Nanobody design against an acyl carrier protein

The target is an acyl carrier protein from Myceligenerans.

Target sequence: MSSLDDTTERYIKNLICDILDVNPSDVSETSPLARHGADSLATIEIITRLEQTLGITIERQDVPRMADLAGVYDVVAEAGRRKD

Starting nanobody, numbered sequentially along the chain: QVQLQESGGGLEQPGGSLRLSCATSGVGSRINNVGWYRQAPGKQRELVATFSSDGTTNYADFVEGRFTISRDNAKNTVYLQMNGLRPEDTAVYYCHAFAYNRVTRRNSLYWGQGTQVTVSS

The predicted pose of the binder on its target:
Amino acid sequence: MSSLDDTTERYIKNLICDILDVNPSDVSETSPLARHGADSLATIEIITRLEQTLGITIERQDVPRMADLAGVYDVVAEAGRRKD
Amino acid sequence: QVQLQESGGGLEQPGGSLRLSCATSGVGSRINNVGWYRQAPGKQRELVATFSSDGTTNYADFVEGRFTISRDNAKNTVYLQMNGLRPEDTAVYYCHAFAYNRVTRRNSLYWGQGTQVTVSS
Repeated sequence: MSSLDDTTERYIKNLICDILDVNPSDVSETSPLARHGADSLATIEIITRLEQTLGITIERQDVPRMADLAGVYDVVAEAGRRKD
Repeated sequence: QVQLQESGGGLEQPGGSLRLSCATSGVGSRINNVGWYRQAPGKQRELVATFSSDGTTNYADFVEGRFTISRDNAKNTVYLQMNGLRPEDTAVYYCHAFAYNRVTRRNSLYWGQGTQVTVSS
């Protein structure tokens, strides 16, 4: 059960797909983002854009969990709660 | 849930100024980030500026120091001071928030209805 609403997940998916220059319809929640071109630089850009637009801090130890959209959603949801 | 109400848009001449306001309200929610996006006709919505709950601000490169985002905590209102307006700043400006609801334990994005800014030569 996700702690992000559908609108937030859609926003994140579109942001990531825009950075990777891929069609959102080609990316499932569990497909590895590396298969869609997510190298080290793209990953840094994704993290930077998420932090800027959502006002969260993504901890370095959580970055390995962001290998697919499902992991990204979990990390973002945890970061959003943690700002308390 | 969070509600956002924008105001302050209007018609200005190049070089002019406007101040946009975004009143925020939300029972049981903590607002992590409030910001401004804009959308010109036929273009994608783009980030203008953000103000995080910890006081951190970010600006898009096209702002070039002309806009300032600020917050009045007593009024629960975030402002965008827009100086040195240019015709390319013409757009609908949307207030945007990312918030955590402590009751439902869910994070959500919220959008205002938008306020029109028009800069004519």

All structures and binding effects described here are computed predictions, and none has been measured.

Step 1 applies N58F+Y100L to the starting nanobody. N58, in CDR2, rests against target Q52, and Y100, in CDR3, against target R81. The mutant is classified as neutral for predicted affinity, so the starting design remains the current lead. F58 and L100 keep the same partners, and binder R105 comes to lie against target R81. Both sites appear to tolerate a different side chain.

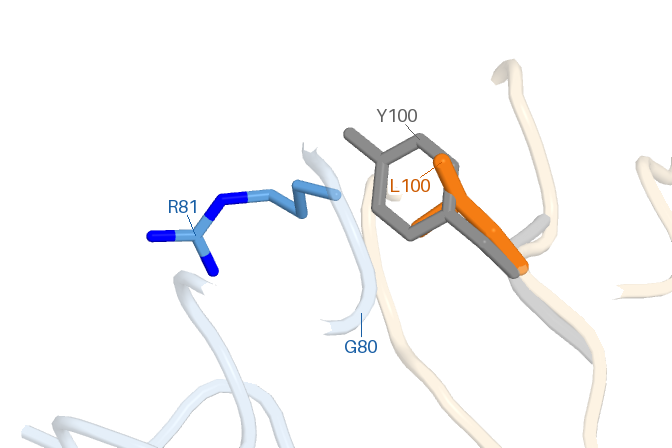
Y100L beside target G80 and R81, with the old side chain gray, the new one orange and target residues blue. Throughout, dashed lines are the polar contacts of just the one model drawn; the text goes by what most predictions agree on, which may be fewer bonds.

Step 2 is N33L+N107L. N33, in CDR1, hydrogen-bonds to the backbone of target Q52 and T53 and touches L54 and G55. N107, in CDR3, pairs its backbone with target S3 and D5, touches L4 and bonds to the A77 backbone. With these replacements, the binder is predicted to hold the target more firmly, and it becomes the current lead. L33 lies across target T53, L54 and G55, while L107 meets L4, A77 and G80 and keeps the backbone bond to D5. Covering these largely nonpolar patches probably outweighs the lost hydrogen bonds, though neither leucine is tested alone.

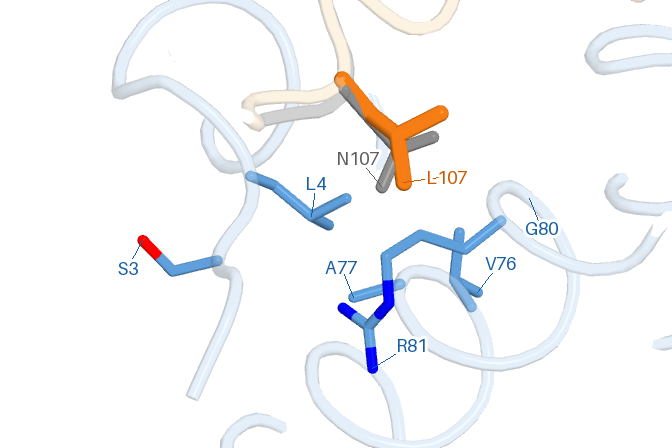
N107L among target S3, L4, V76, A77, G80 and R81.

Step 3 is F98S+R106G, both in CDR3. F98 sits against target T8, L54 and I56, while R106 bonds to the backbone of target L4 and touches D5. The computed call is far worse, and the current lead stays. S98 bonds to the target L54 backbone but leaves T8 and I56, and G106 only grazes S3. Binder R30, N32 and T50 each lose a hydrogen bond, although other contacts form. Removing two large side chains likely leaves gaps that new polar contacts cannot offset.

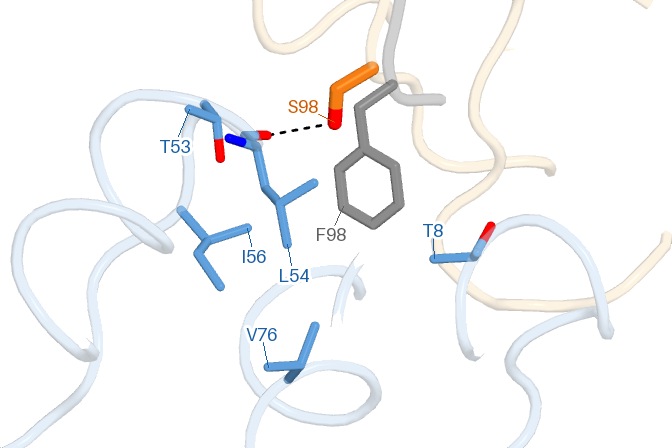
F98S with target T8, T53, L54, I56 and V76.

Step 4 examines R30K+Y100L. R30, in CDR1, bonds to the backbone of target G80 and R81, and Y100 touches R81. Modelled binding is essentially unaffected, and the pair is set aside. K30 merely brushes target K83, while L100 reaches R81 and D84. Salt bridges appear from binder D54 to target K83 and from binder R102 to target D84, perhaps compensating for the lost arginine bonds.

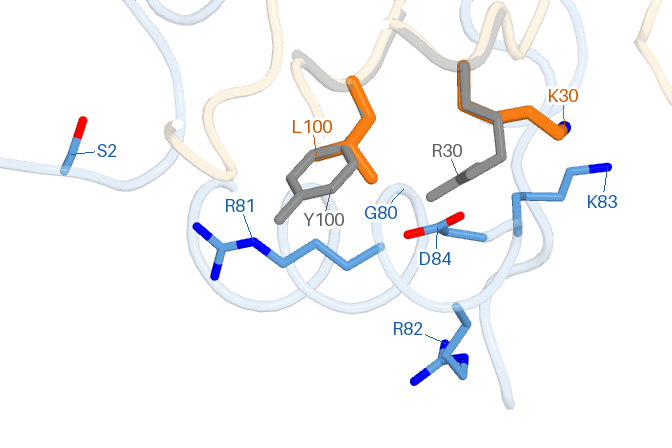
R30K+Y100L near target S2, G80, R81, R82, K83 and D84.

Step 5, F98Q+R106T, again replaces the ring against target T8, L54 and I56 and the arginine beside target L4 and D5. Against the current lead, its predicted binding is judged far worse, and it is discarded. The complex cannot be modelled reliably, so there are no new contacts to interpret. A polar side chain at 98 plausibly suits this hydrophobic patch poorly, but both such variants also lack R106.

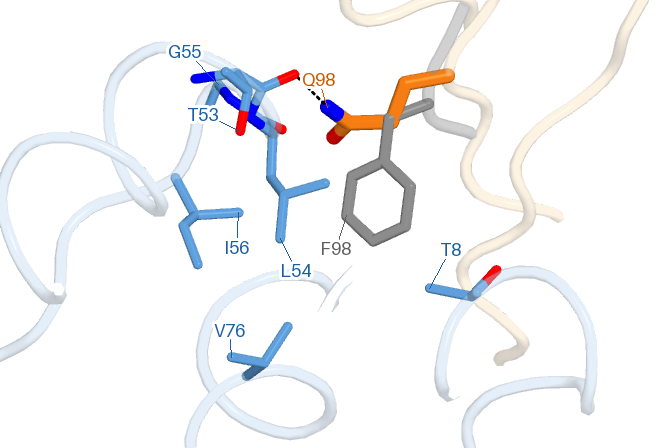
F98Q with target T8, T53, L54, G55, I56 and V76.

Step 6 is R106T+L109F. R106 contacts target L4 and D5, while L109, also in CDR3, touches target T8 and Y11 and makes a backbone hydrogen bond to T8. The prediction classifies this mutant as affinity-reducing, and the current lead stands. T106 retains only the D5 contact, and F109 adds target L54 but loses the bond to T8. Either lost bond could matter. The milder decline than in step 5, which shares R106T, suggests that F98Q contributes substantially there.

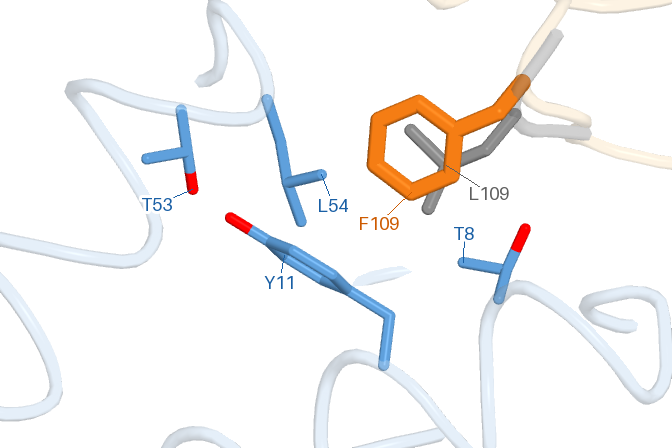
L109F beside target T8, Y11, T53 and L54.

Step 7 is R30D+S52L. R30 bonds to the backbone of target G80 and R81, and binder S52, in CDR2, only skims target G55. With this pair, the binder is expected to hold the target far less firmly, so neither replacement is kept. L52 makes fuller contact with G55, but D30 loses the backbone bonds and sits near the negatively charged target D84. Repulsion is a plausible cause, consistent with lysine being tolerated at 30, though L52 may contribute.

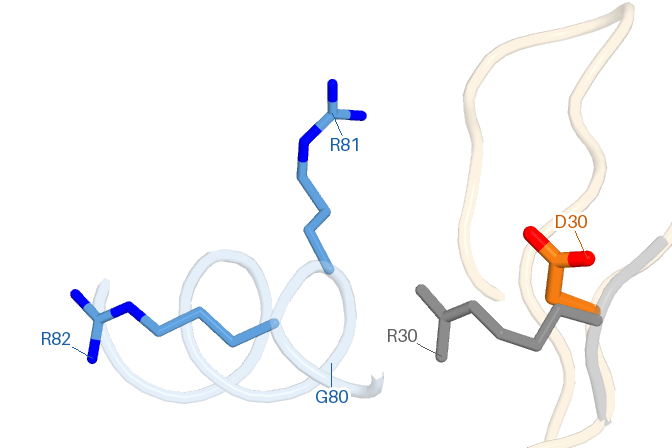
R30D near target G80, R81 and R82.

Step 8 is N58F+A99V. N58 touches target Q52, whereas A99, in CDR3, has no lasting contact with the target. The predicted call is better, and this becomes the current lead. F58 stays against Q52, and V99 also makes no consistent contact. Binder D54 forms a salt bridge with target K83, and binder R105 meets target R81 despite their like charges. The contacts do not readily explain the gain. Since N58F also appears in the neutral step 1, valine may help by shaping the loop, but that is conjecture.

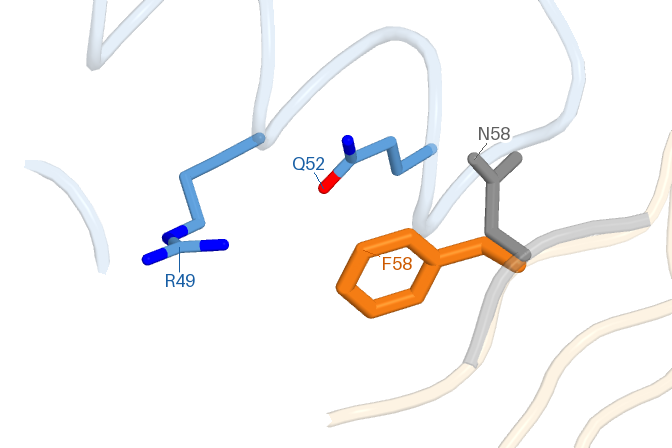
N58F beside target R49 and Q52.

Step 9 examines S52G+L107Y. S52 lightly touches target G55, and L107 nestles against target L4, A77 and G80, with backbone bonds to S3 and D5. Predicted binding is greatly diminished, leaving the current lead in place. G52 loses its contact. Y107 adds hydrogen bonds to target T8, G80 and R81 but leaves A77. Binder N32 switches from target G80 to L54 and G55, and binder Y100 loses target R81. The larger ring may displace its neighbors, and glycine may loosen CDR2.

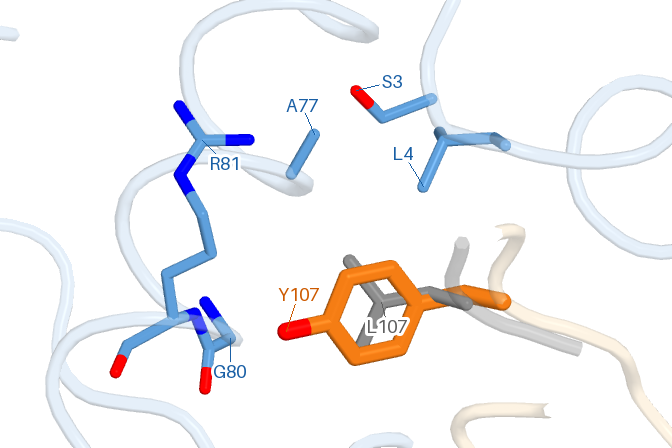
L107Y among target S3, L4, A77, G80 and R81.

Step 10 is N32L+Y100L. N32, in CDR1, bonds to the target G80 backbone, and Y100 rests on target R81. Compared with the current lead, its modelled binding is judged better, and both replacements are carried forward. L32 lies against target G80 and K83, and L100 against R81 and D84. Binder R105 trades its like-charge pairing with target R81 for a salt bridge to D84, and binder H96 bonds to the target T53 backbone, while binder R30 loses some contacts. The leucines probably suit the nonpolar stems of lysine and arginine, and the improved charge pairing may help too.

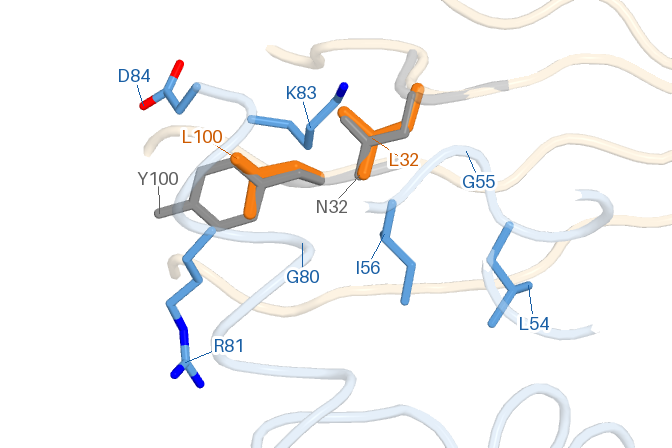
N32L+Y100L with target L54, G55, I56, G80, R81, K83 and D84.

Step 11 is T50K+S53T, both in CDR2. T50 bonds to the target Q52 backbone, while S53 has no persistent partner. The mutant is classified as strongly affinity-reducing in the prediction and is dropped. No dependable bound arrangement emerges. A long, charged lysine may not fit where threonine sits close to the target backbone, but S53T cannot be excluded as a cause.

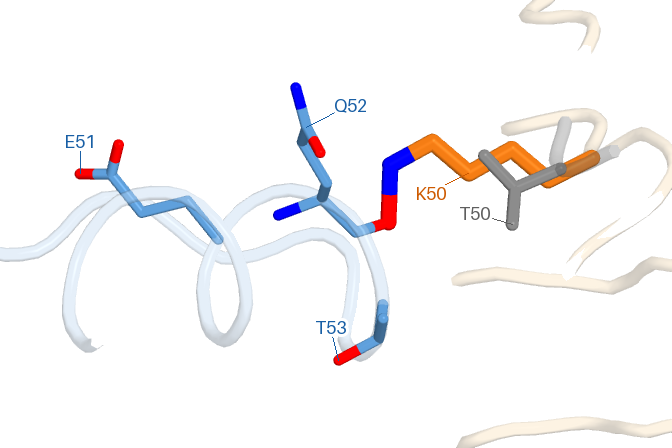
T50K near target E51, Q52 and T53.

Step 12 is L33V+R106E. L33 spans target T53, L54 and G55, and R106 touches target D5. With these replacements, the modelled binder holds the target less firmly, and the current lead is retained. V33 no longer reaches T53, E106 only brushes S3, L4 and D5, and binder F98 loses target I56. Valine is probably too short, and glutamate is an unlikely partner for the acidic D5.

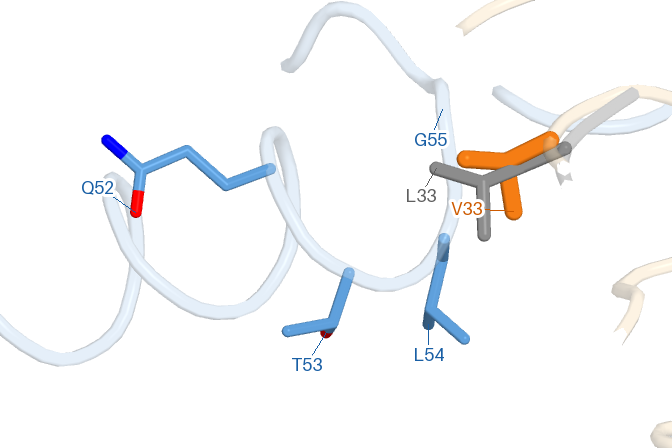
L33V beside target Q52, T53, L54 and G55.

Step 13 is R105I+L109W. R105, in CDR3, forms a salt bridge with target D84, and L109 touches target T7, T8 and Y11. The computed call is far worse, and neither is adopted. I105 meets target R81 and gives up the bridge. W109 keeps leucine's contacts and adds target L54, but binder H96, F98 and R106 lose their respective contacts with target T53, I56 and D5. Both the lost charge pair and crowding by the ring are plausible causes.

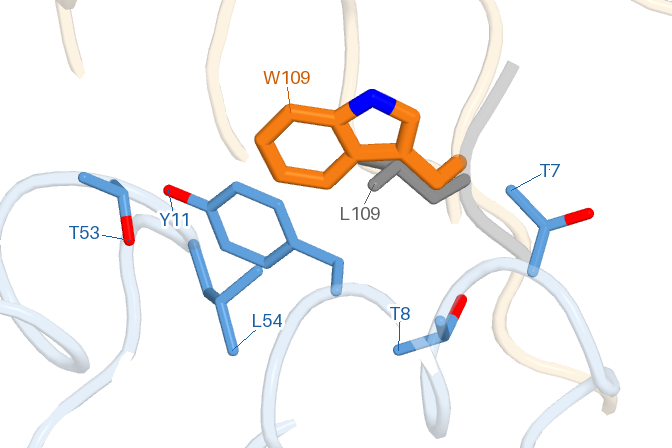
L109W beside target T7, T8, Y11, T53 and L54.

Step 14 examines L100Y+L107Q. L100 touches target R81 and D84, and L107 occupies the patch of target L4, A77 and G80. Computed binding is sharply diminished, so the current lead continues. Y100 keeps both partners. Q107 adds hydrogen bonds to target S3 and A77 but loses G80, and the salt bridge from binder R105 to target D84 disappears. As with asparagine and tyrosine, extra hydrogen bonds at 107 seem a poor substitute for leucine's fit, though restoring Y100 may also cost something.

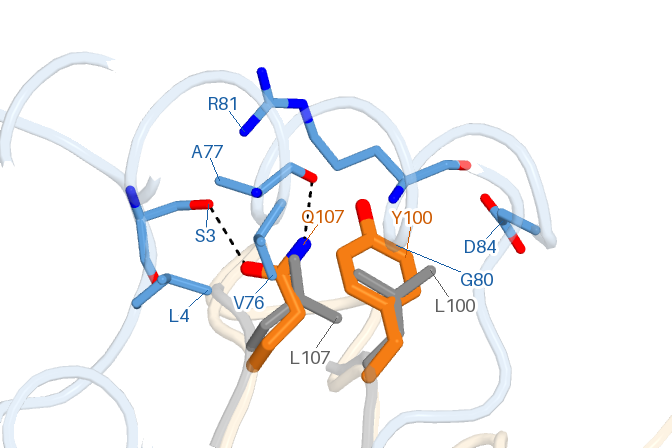
L100Y+L107Q with target S3, L4, V76, A77, G80, R81 and D84.

Step 15 is R105N+R106K. R105 pairs with target D84, and R106 lies against target D5. Relative to the current lead, its predicted binding is judged far worse, and it is not kept. N105 shifts to target R81, and K106 only skims S2, S3 and L4. Both acidic target residues lose these partners, which likely explains the decline. Lysine preserves the charge at 106 without preserving the contact.

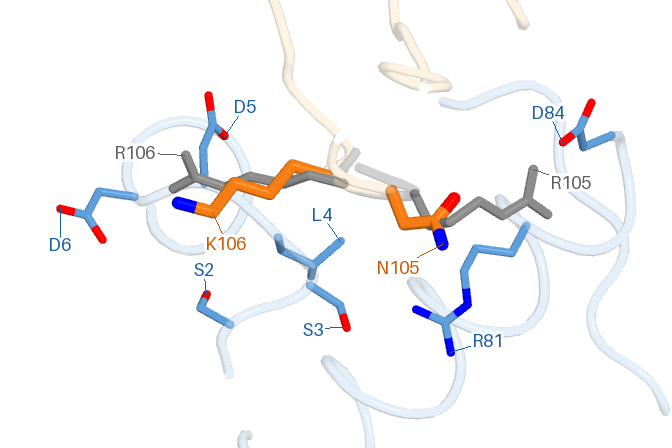
R105N+R106K near target S2, S3, L4, D5, D6, R81 and D84.

Step 16 is L33N+L107A. L33 covers target T53, L54 and G55, and L107 covers target L4, A77 and G80. The mutant is classified as greatly reducing predicted affinity, and the current lead is unchanged. N33 regains its bonds to the backbone of target Q52 and T53, but A107 makes only glancing contacts with S3, L4, D5 and T8. Binder Y37 and F98 also lose some contact. Alanine is probably too small for this site, and the restored hydrogen bonds do not compensate.

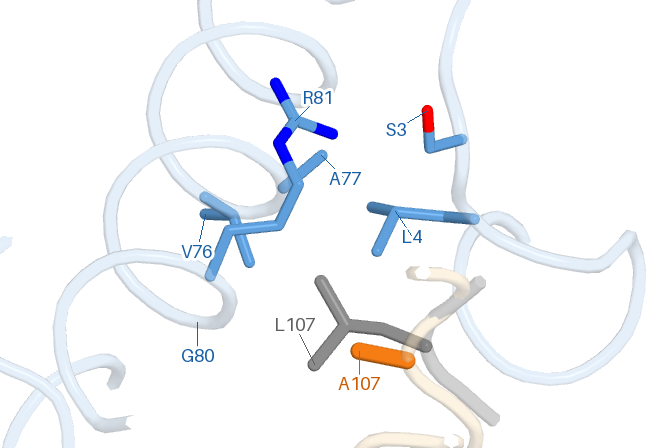
L107A among target S3, L4, V76, A77, G80 and R81.

The best design overall comes from step 10 and carries N32L+N33L+N58F+A99V+Y100L+N107L. Its interface is modelled with confidence, and it is predicted to bind far better than the starting nanobody.

Final sequence: QVQLQESGGGLEQPGGSLRLSCATSGVGSRILLVGWYRQAPGKQRELVATFSSDGTTFYADFVEGRFTISRDNAKNTVYLQMNGLRPEDTAVYYCHAFVLNRVTRRLSLYWGQGTQVTVSS

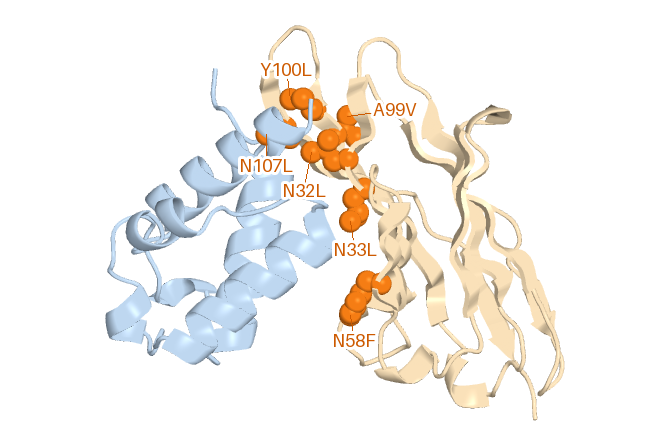
The whole final complex, with the target pale blue, the binder pale orange and side chains that differ from the start as orange spheres.

For this target, the predictions favor well-fitted hydrophobic side chains bordered by positive charges, although paired replacements leave individual contributions uncertain. The interface centers on binder F98 against target T8, L54 and I56, with leucines at binder 33 over target T53 to G55, at 107 against target L4, A77 and G80, and at 109 against target T7, T8 and Y11. Leucines at binder 32 and 100 suit the target's end, from G80 to D84. The preferred designs also have arginine at binder 105 and 106, facing target D84 and D5, and the compact T50 bonded to the target Q52 backbone. Binder F58 and V99 accompany a predicted gain whose cause is unclear.

The predictions disfavor variants with polar residues at binder 98, shorter side chains at 33, polar, tiny or aromatic residues at 107, aromatic rings at 109, lysine at 50, or acidic residues at 30 and 106, near the target's aspartates. They favor matching each patch in size and character over simply adding hydrogen bonds.